Student: The target is a bacterial DUF5678 domain-containing protein, and the binder is an antibody Fv.

Target: MSDKLSMSQIEKNFHDEWVLIEDPETTDTLQIKSGKVLWHSKDEDEVLRKFGELSPKHSAIIYIGRIIDDKVIII

Starting design: VH: QVQLQESGPGLVKPSETLSLTCTVSGFLITISYWHWVRQAPGKGLEWLGVINNRGTTYYNTPFTSRLTISVDTSKNQFSLKLSSVTAADTAVYYCARESSLSFAHWGQGTLVTVSS VL: EIVLTQSPDFQSVTPKEKVTITCRASQSVGDGLHWYQQKPDQSPKLLIKHASTLASGIPSRFSGSGSGTDFTLTINSLEAEDAATYYCQQSYSYPYTFGQGTKLEIK

In silico complex, binder last:
């Protein structure tokens, strides 16, 4: 079974968390449409450490929450 | 370990531009959100603004016309410029790294005095 | 702008006593409320993040509680080194804001 989730599914499942996404599908403005969730946590630095451990070739780290500015790191 | 250090002139004349630099070591400046916070002598903490990992800024309302935050990735630094300063801008200025929506890492702070 | 109001502004306390400091937000901030300790001539130091999570290296005598609009920082069995000013801060929305501070002194 594919572990790829839509952005809608990610938002439903991981509210108030940082999410490490492998192979994100993005819009032309770099908004995340879907991807495989490798890790999630309320602690951003835990996700950054997991990114270092897993070393995915194409990834994004995104915060799922209510702030004025979406926090997105595309690596 | 992540370390932040503010630098710049400690004395600025009224109407001139206050300019400070935060040097970041132990972490890449292109990852994270970077903030400036100040504290007037004997007063509380005042959030000034942020620059994100894409170079987008957000400034506290009173400073929108006077404040510029910028990043220099080649030097792993981010900077503050506050134009048209007055005595009310005399404060200790801190740079800070946001992690998990809180300020886990702070610089030592630098006092800037605005005086003729 | 979300205003944070701390209480009390100042408290003089005896070592070993329990201290409670409150922070009230002008509108809900969820759990996006954090606590900092600042000693004279020092940078603020993160104590509690997300209302109740103890920051790395902070002694277990510190704890936080609350959500929405009403938050509490508790110091169980105060020590002399805890003399400082304490600030709450919200990160629910820009602009980020701080409470006015609570100064604790040791008798």
């Amino acid at each position: 079974m594919s572990d790829k989730l839509s952005m809608s599914q990610i938002e439903k499942n991981f509210h108030d968390e940082w999410v490490l996404i492998e192979d994100p599908e993005t819009t032309d403005t770099l908004q995340i449409k879907s991807g495989k969730v490798l890790w999630h946590s309320k602690d951003e630095d835990e996700v950054l450490r997991k990114f270092g451990e897993l070393s995915p070739k194409h990834s994004a780290i995104i915060y799922i929450g209510r702030i004025i500015d979406d926090k997105v790191i595309i690596i | 370990q992540v370390q932040l250090q503010e630098s710049g002139p400690g004395l600025v004349k009224p109407s001139e531009t206050l300019s400070l630099t935060c040097t970041v070591s132990g972490f890449l400046i292109t990852i994270s959100y970077w903030h400036w916070v100040r504290q007037a002598p004997g007063k509380g903490l005042e959030w000034l603004g942020v620059i994100n990992n894409r170079g987008t800024t957000y400034y506290n309302t009173p400073f929108t016309s006077r404040l510029t935050i910028s990043v220099d990735t080649s030097k792993n630094q981010f900077s503050l410029k506050l134009s048209s300063v007055t005595a009310a801008d005399t404060a200790v200025y801190y740079c800070a790294r946001e992690s998990s929506l809180s300020f886990a890492h702070w610089g030592q702070g630098t006092l800037v005095t605005v005086s003729s | 702008e979300i205003v944070l109001t701390q209480s009390p502004d100042f408290q003089s306390v005896t070592p070993k006593e329990k201290v409670t400091i409150t922070c009230r937000a002008s509108q809900s901030v969820g759990d996006g409320l954090h606590w900092y300790q600042q000693k004279p001539d020092q940078s603020p130091k993160l104590l509690i993040k997300h209302a109740s999570t103890l920051a790395s290296g902070i002694p277990s005598r510190f704890s936080g509680s609350g959500s929405g609009t009403d938050f509490t920082l508790t110091i169980n069995s105060l020590e002399a080194e805890d003399a400082a000013t304490y600030y709450c801060q919200q990160s629910y929305s820009y602009p980020y804001t701080f409470g006015q501070g609570t100064k604790l002194e040791i008798k």

What is the site like?

Tutor: It combines acidic Asp43, Glu44 and Asp45, nonpolar surfaces on Trp18, Leu48 and Tyr63, and a loop running from Arg66 into a strand at Lys71. All structures and outcomes here are computed, not measured. Numbering is sequential along each chain.

Student: What do heavy-chain Phe27→Leu and Ser100→Trp do together?

Tutor: The design is far inferior to the start by the score. Phe27 originally rests against target Leu48, while Ser100 touches target Trp18 and hydrogen-bonds to Asp43 and Glu44. No reliable pose emerges afterward. Tryptophan may be too bulky, but the two mutations' effects cannot be separated.

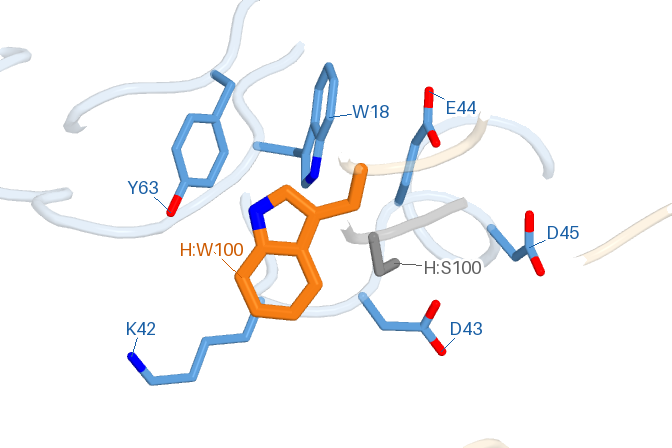
Heavy-chain Ser100→Trp, with the old side chain gray, the new one orange, and target residues including Trp18, Asp43 and Glu44 blue. The close-ups each come from a single predicted structure, whose polar contacts are dashed; the text goes by what most predictions agree on, which may be fewer bonds.

Student: And heavy-chain Arg97→Trp?

Tutor: By the score, it is far inferior. This CDR-H3 arginine forms a salt bridge with target Asp45, which neutral tryptophan cannot reproduce. The mutant's placement is uncertain, so blaming the lost charge is an inference.

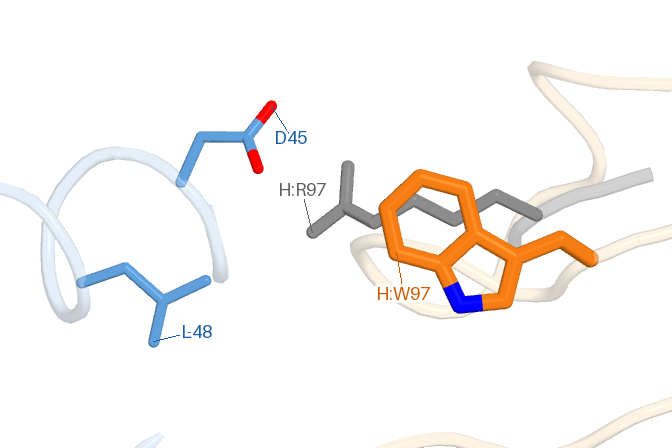
Heavy-chain Arg97→Trp beside target Asp45 and Leu48.

Student: How about heavy-chain Ser100→Asp?

Tutor: That is also far inferior by the score, with no dependable pose. Serine hydrogen-bonds within an acidic patch, where an added carboxylate would probably be repelled by target Asp43 and Glu44.

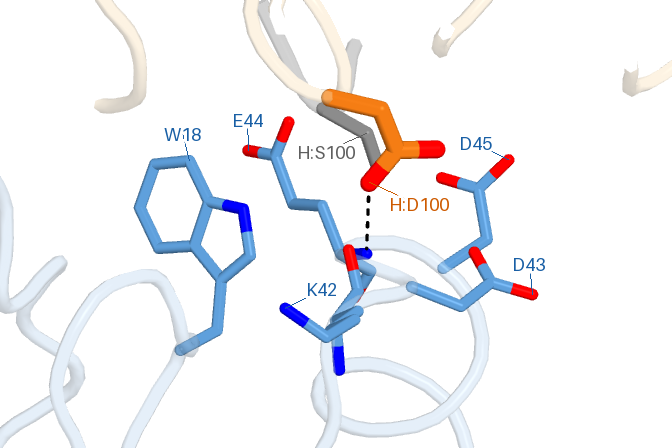
Heavy-chain Ser100→Asp with target Trp18, Asp43, Glu44 and Asp45.

Student: What happens with heavy-chain Arg97→Asn?

Tutor: The score puts it far below the start. Its contacts cannot be assigned confidently, but asparagine is short and uncharged, so polarity alone seems no substitute for the salt bridge to target Asp45.

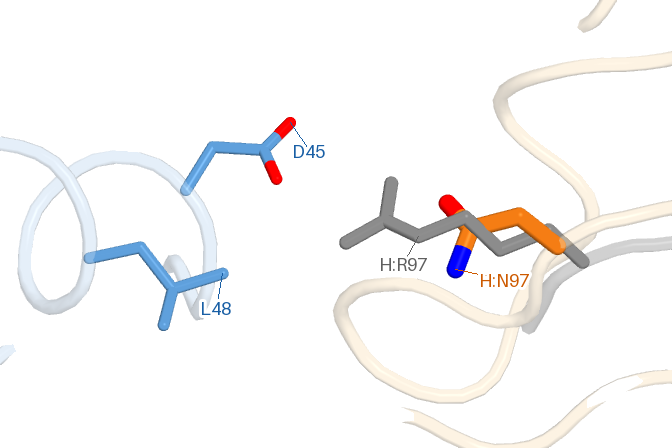
Heavy-chain Arg97→Asn near target Asp45 and Leu48.

Student: And heavy-chain Arg54→Tyr?

Tutor: It is about level by the score, so the start remains the current lead. In CDR-H2, arginine hydrogen-bonds to the target backbone at Asp70 and Val72. Tyrosine reaches the backbone of target Ile74 instead, apparently an even trade.

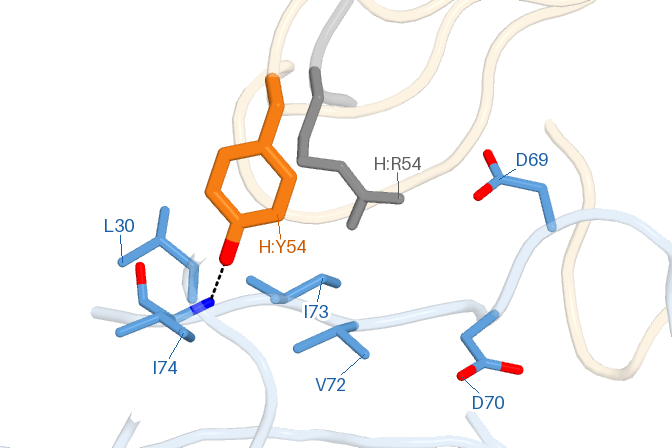
Heavy-chain Arg54→Tyr with target Asp70, Val72 and Ile74.

Student: What about heavy-chain Ser99→His?

Tutor: This design is inferior by the score, by a wide margin. Serine hydrogen-bonds to target Asp45, whereas the histidine variant has no trustworthy pose. Its ring may not fit where a small hydroxyl does.

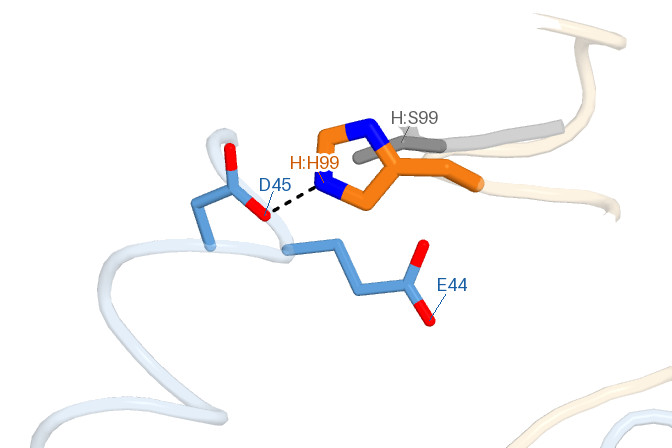
Heavy-chain Ser99→His beside target Glu44 and Asp45.

Student: How does heavy-chain Arg54→Phe fare?

Tutor: It roughly ties by the score and is not kept. Phenylalanine gives up arginine's hydrogen bonds to the target backbone and lies against Val72, suggesting that nonpolar contact can stand in for them.

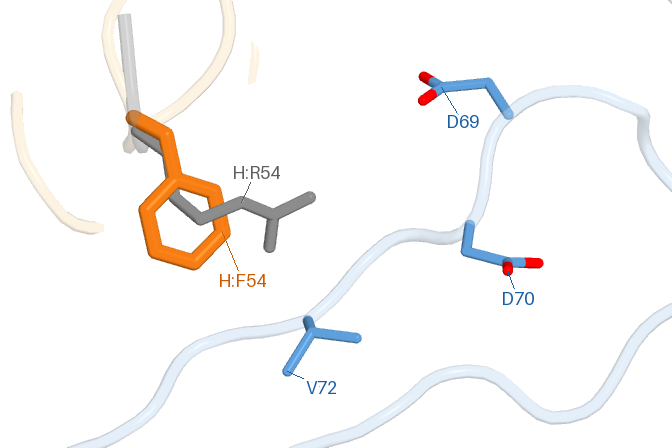
Heavy-chain Arg54→Phe with target Asp69, Asp70 and Val72.

Student: What of heavy-chain Asn52→Arg with light-chain Gly30→Tyr?

Tutor: The pair is far superior by the score and becomes the current lead. Asn52 only grazes target Asp69, while the longer arginine hydrogen-bonds to the backbone of target Val72. In CDR-L1, Gly30 has no lasting contact, but tyrosine lies against target Arg66, as aromatic rings often do with arginine.

Elsewhere, heavy-chain Tyr33 loses its bond to the target's Asp70 backbone and gains contact with Ile73. Heavy-chain Arg54 bonds to the target's Ile74 backbone, and heavy-chain Leu101 reaches target Ile67. This comparison cannot divide the credit between the mutations.

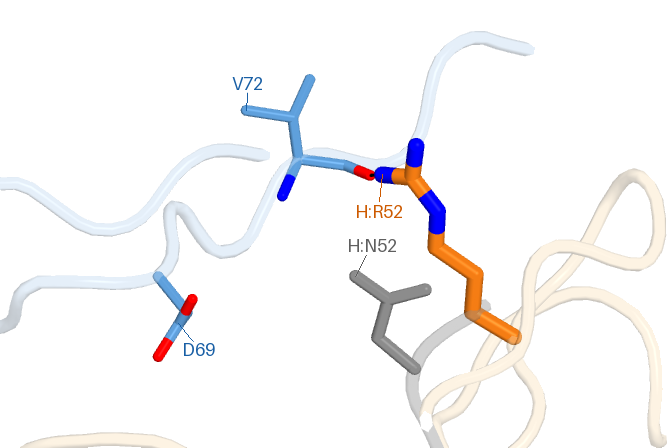
Heavy-chain Asn52→Arg with target Asp69 and Val72.

Student: And heavy-chain Arg54→Asn with Leu101→Phe?

Tutor: Against the current lead, it is far inferior by the score. Asn54 loses the bond to target Ile74, while Phe101 keeps leucine's target partners, Trp18, Tyr63, Ile67 and Lys71. Heavy-chain Ile31 leaves target Leu48, and heavy-chain Tyr33 shifts from target Val72 and Ile73 to Asp70. A new salt bridge from heavy-chain Arg52 to target Asp69 apparently cannot compensate. Either mutation could be responsible.

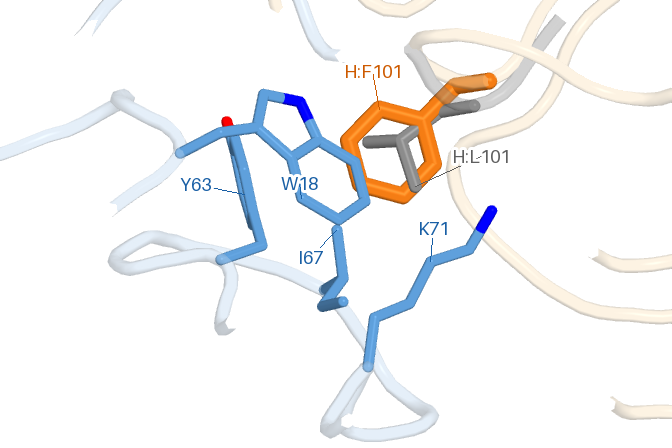
Heavy-chain Leu101→Phe among target Trp18, Tyr63, Ile67 and Lys71.

Student: What comes of heavy-chain Thr30→Val with light-chain Tyr30→Ala?

Tutor: The result is far inferior by the score. Threonine and valine both merely brush target Ile73, but alanine gives up the contact with target Arg66. Heavy-chain Arg52 and Arg54 also lose their bonds to the target backbone, and heavy-chain Leu101 leaves target Lys71. Removing the ring is a plausible cause, though it is not isolated here.

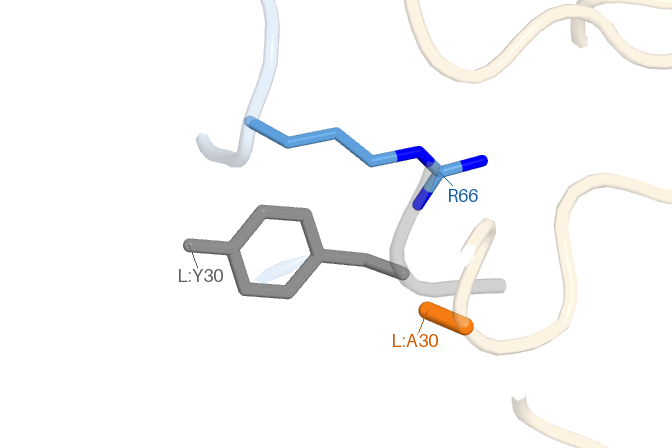
Light-chain Tyr30→Ala beside target Arg66.

Student: How about heavy-chain Arg97→Tyr?

Tutor: It proves far inferior by the score, and its placement is unresolved. Tyrosine, tryptophan and asparagine differ in size but all lack positive charge, which points to the salt bridge with target Asp45.

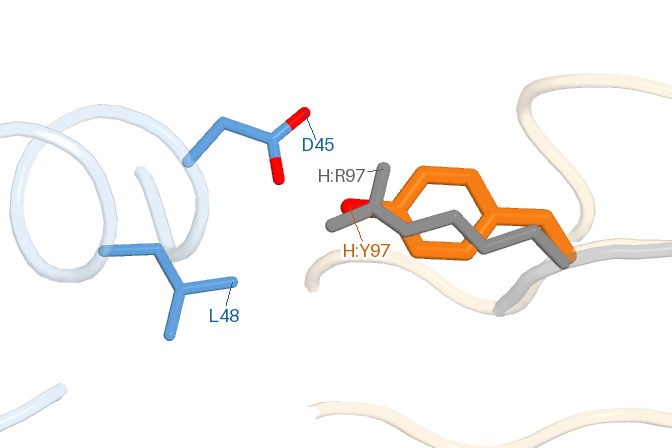
Heavy-chain Arg97→Tyr, laid onto the earlier design's pose, with target Asp45 and Leu48.

Student: And light-chain Tyr30→Asp?

Tutor: By the score, this is far inferior. Despite its opposite charge, aspartate hardly meets target Arg66, which tyrosine rests against. Heavy-chain Ile31, Tyr33 and Arg52 also lose their contacts with target Leu48, Ile73 and Val72, respectively. A broad ring seems to suit this position better than a short acid.

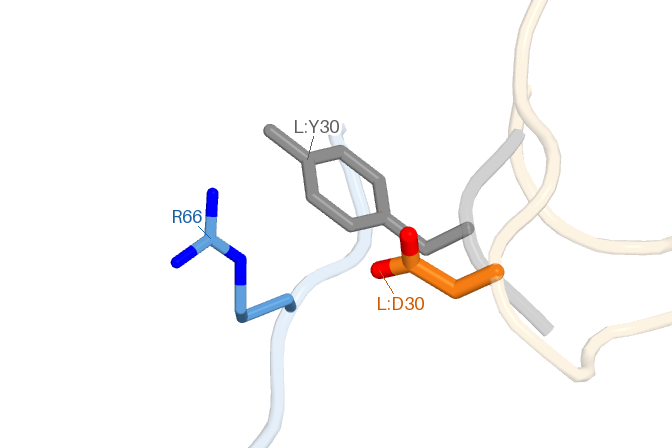
Light-chain Tyr30→Asp near target Arg66.

Student: What does light-chain Tyr92→Arg do?

Tutor: The score is essentially unchanged, so tyrosine stays. In CDR-L3, both residues touch target Arg66 and Ile68 and form a backbone-to-backbone hydrogen bond with Ile68. Arginine drops the contact with target Ile67 but bonds to Arg66's backbone. The shared contacts may explain the tolerance.

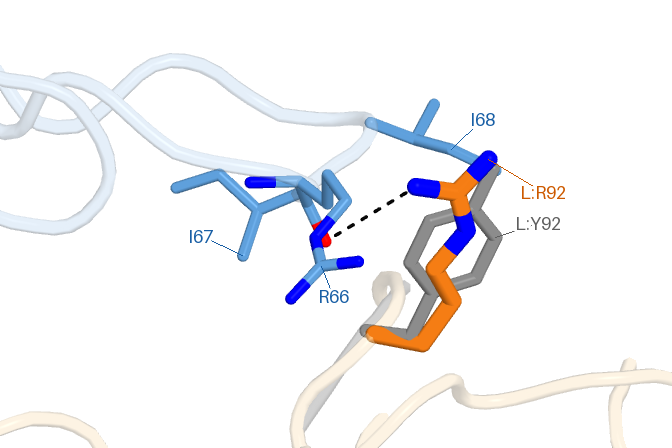
Light-chain Tyr92→Arg with target Arg66, Ile67 and Ile68.

Student: And heavy-chain Ile31→Leu?

Tutor: It is superior by the score and is carried forward. In CDR-H1, isoleucine touches target Leu48, while leucine reaches target Phe51 and Ile75. The two are equal in size, so branching farther from the backbone probably fits this hydrophobic patch better.

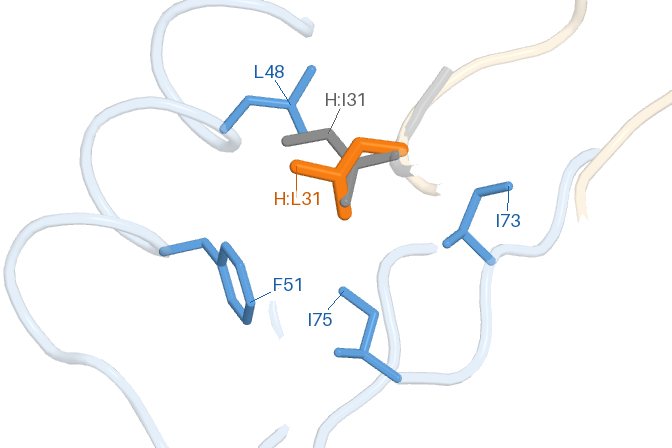
Heavy-chain Ile31→Leu among target Leu48, Phe51, Ile73 and Ile75.

Student: What about light-chain Gly32→Phe?

Tutor: Superior by the score, it becomes the current lead. Glycine makes no consistent contact, whereas phenylalanine settles against target Tyr63, Arg66 and Ile67. The ring likely fills empty space and buries nonpolar surface.

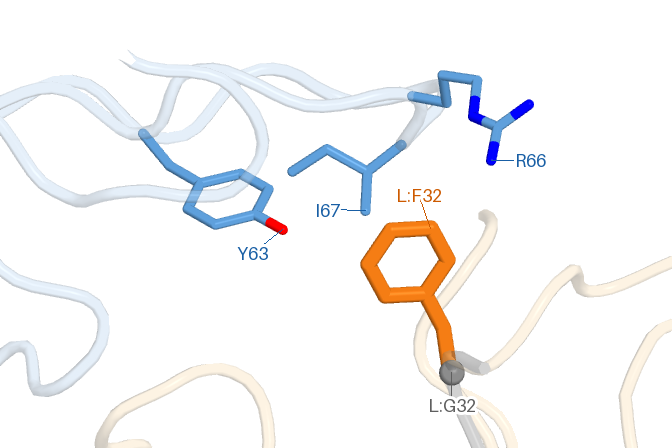
Light-chain Gly32→Phe with target Tyr63, Arg66 and Ile67.

Student: Which design is best overall?

Tutor: That one, which is far superior to the start by the score and has a confidently predicted interface. It carries heavy-chain Ile31→Leu and Asn52→Arg, plus light-chain Gly30→Tyr and Gly32→Phe.

Final design: VH: QVQLQESGPGLVKPSETLSLTCTVSGFLITLSYWHWVRQAPGKGLEWLGVIRNRGTTYYNTPFTSRLTISVDTSKNQFSLKLSSVTAADTAVYYCARESSLSFAHWGQGTLVTVSS VL: EIVLTQSPDFQSVTPKEKVTITCRASQSVYDFLHWYQQKPDQSPKLLIKHASTLASGIPSRFSGSGSGTDFTLTINSLEAEDAATYYCQQSYSYPYTFGQGTKLEIK

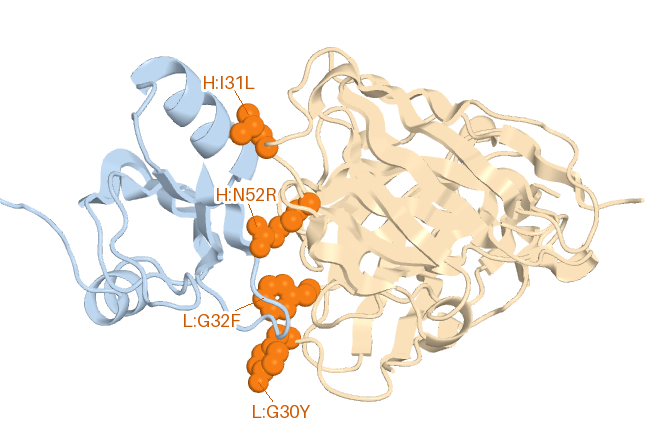
The final complex, with the target pale blue, the binder pale orange, and side chains that differ from the start as orange spheres.

Student: So what does this target want from a binder?

Tutor: At the acidic patch, the predictions favor positively charged heavy-chain Arg97 with small, polar Ser99 and Ser100. They favor heavy-chain Leu31 against target Leu48, Phe51 and Ile75, and aromatic rings at light-chain 30 and 32 around target Arg66.

The best design also keeps heavy-chain Phe27 and Leu101 on nonpolar surfaces, pairs heavy-chain Glu98 with target Lys71, and hydrogen-bonds to the target's Val72 backbone through heavy-chain Tyr33 and Arg52. Heavy-chain 54 tolerates aromatics, at least in the starting design, and light-chain 92 accepts arginine.

The predictions argue against neutral residues at heavy-chain 97, bulk at 99, an acid or possibly bulk at 100, and replacing the ring at light-chain 30 with a short side chain.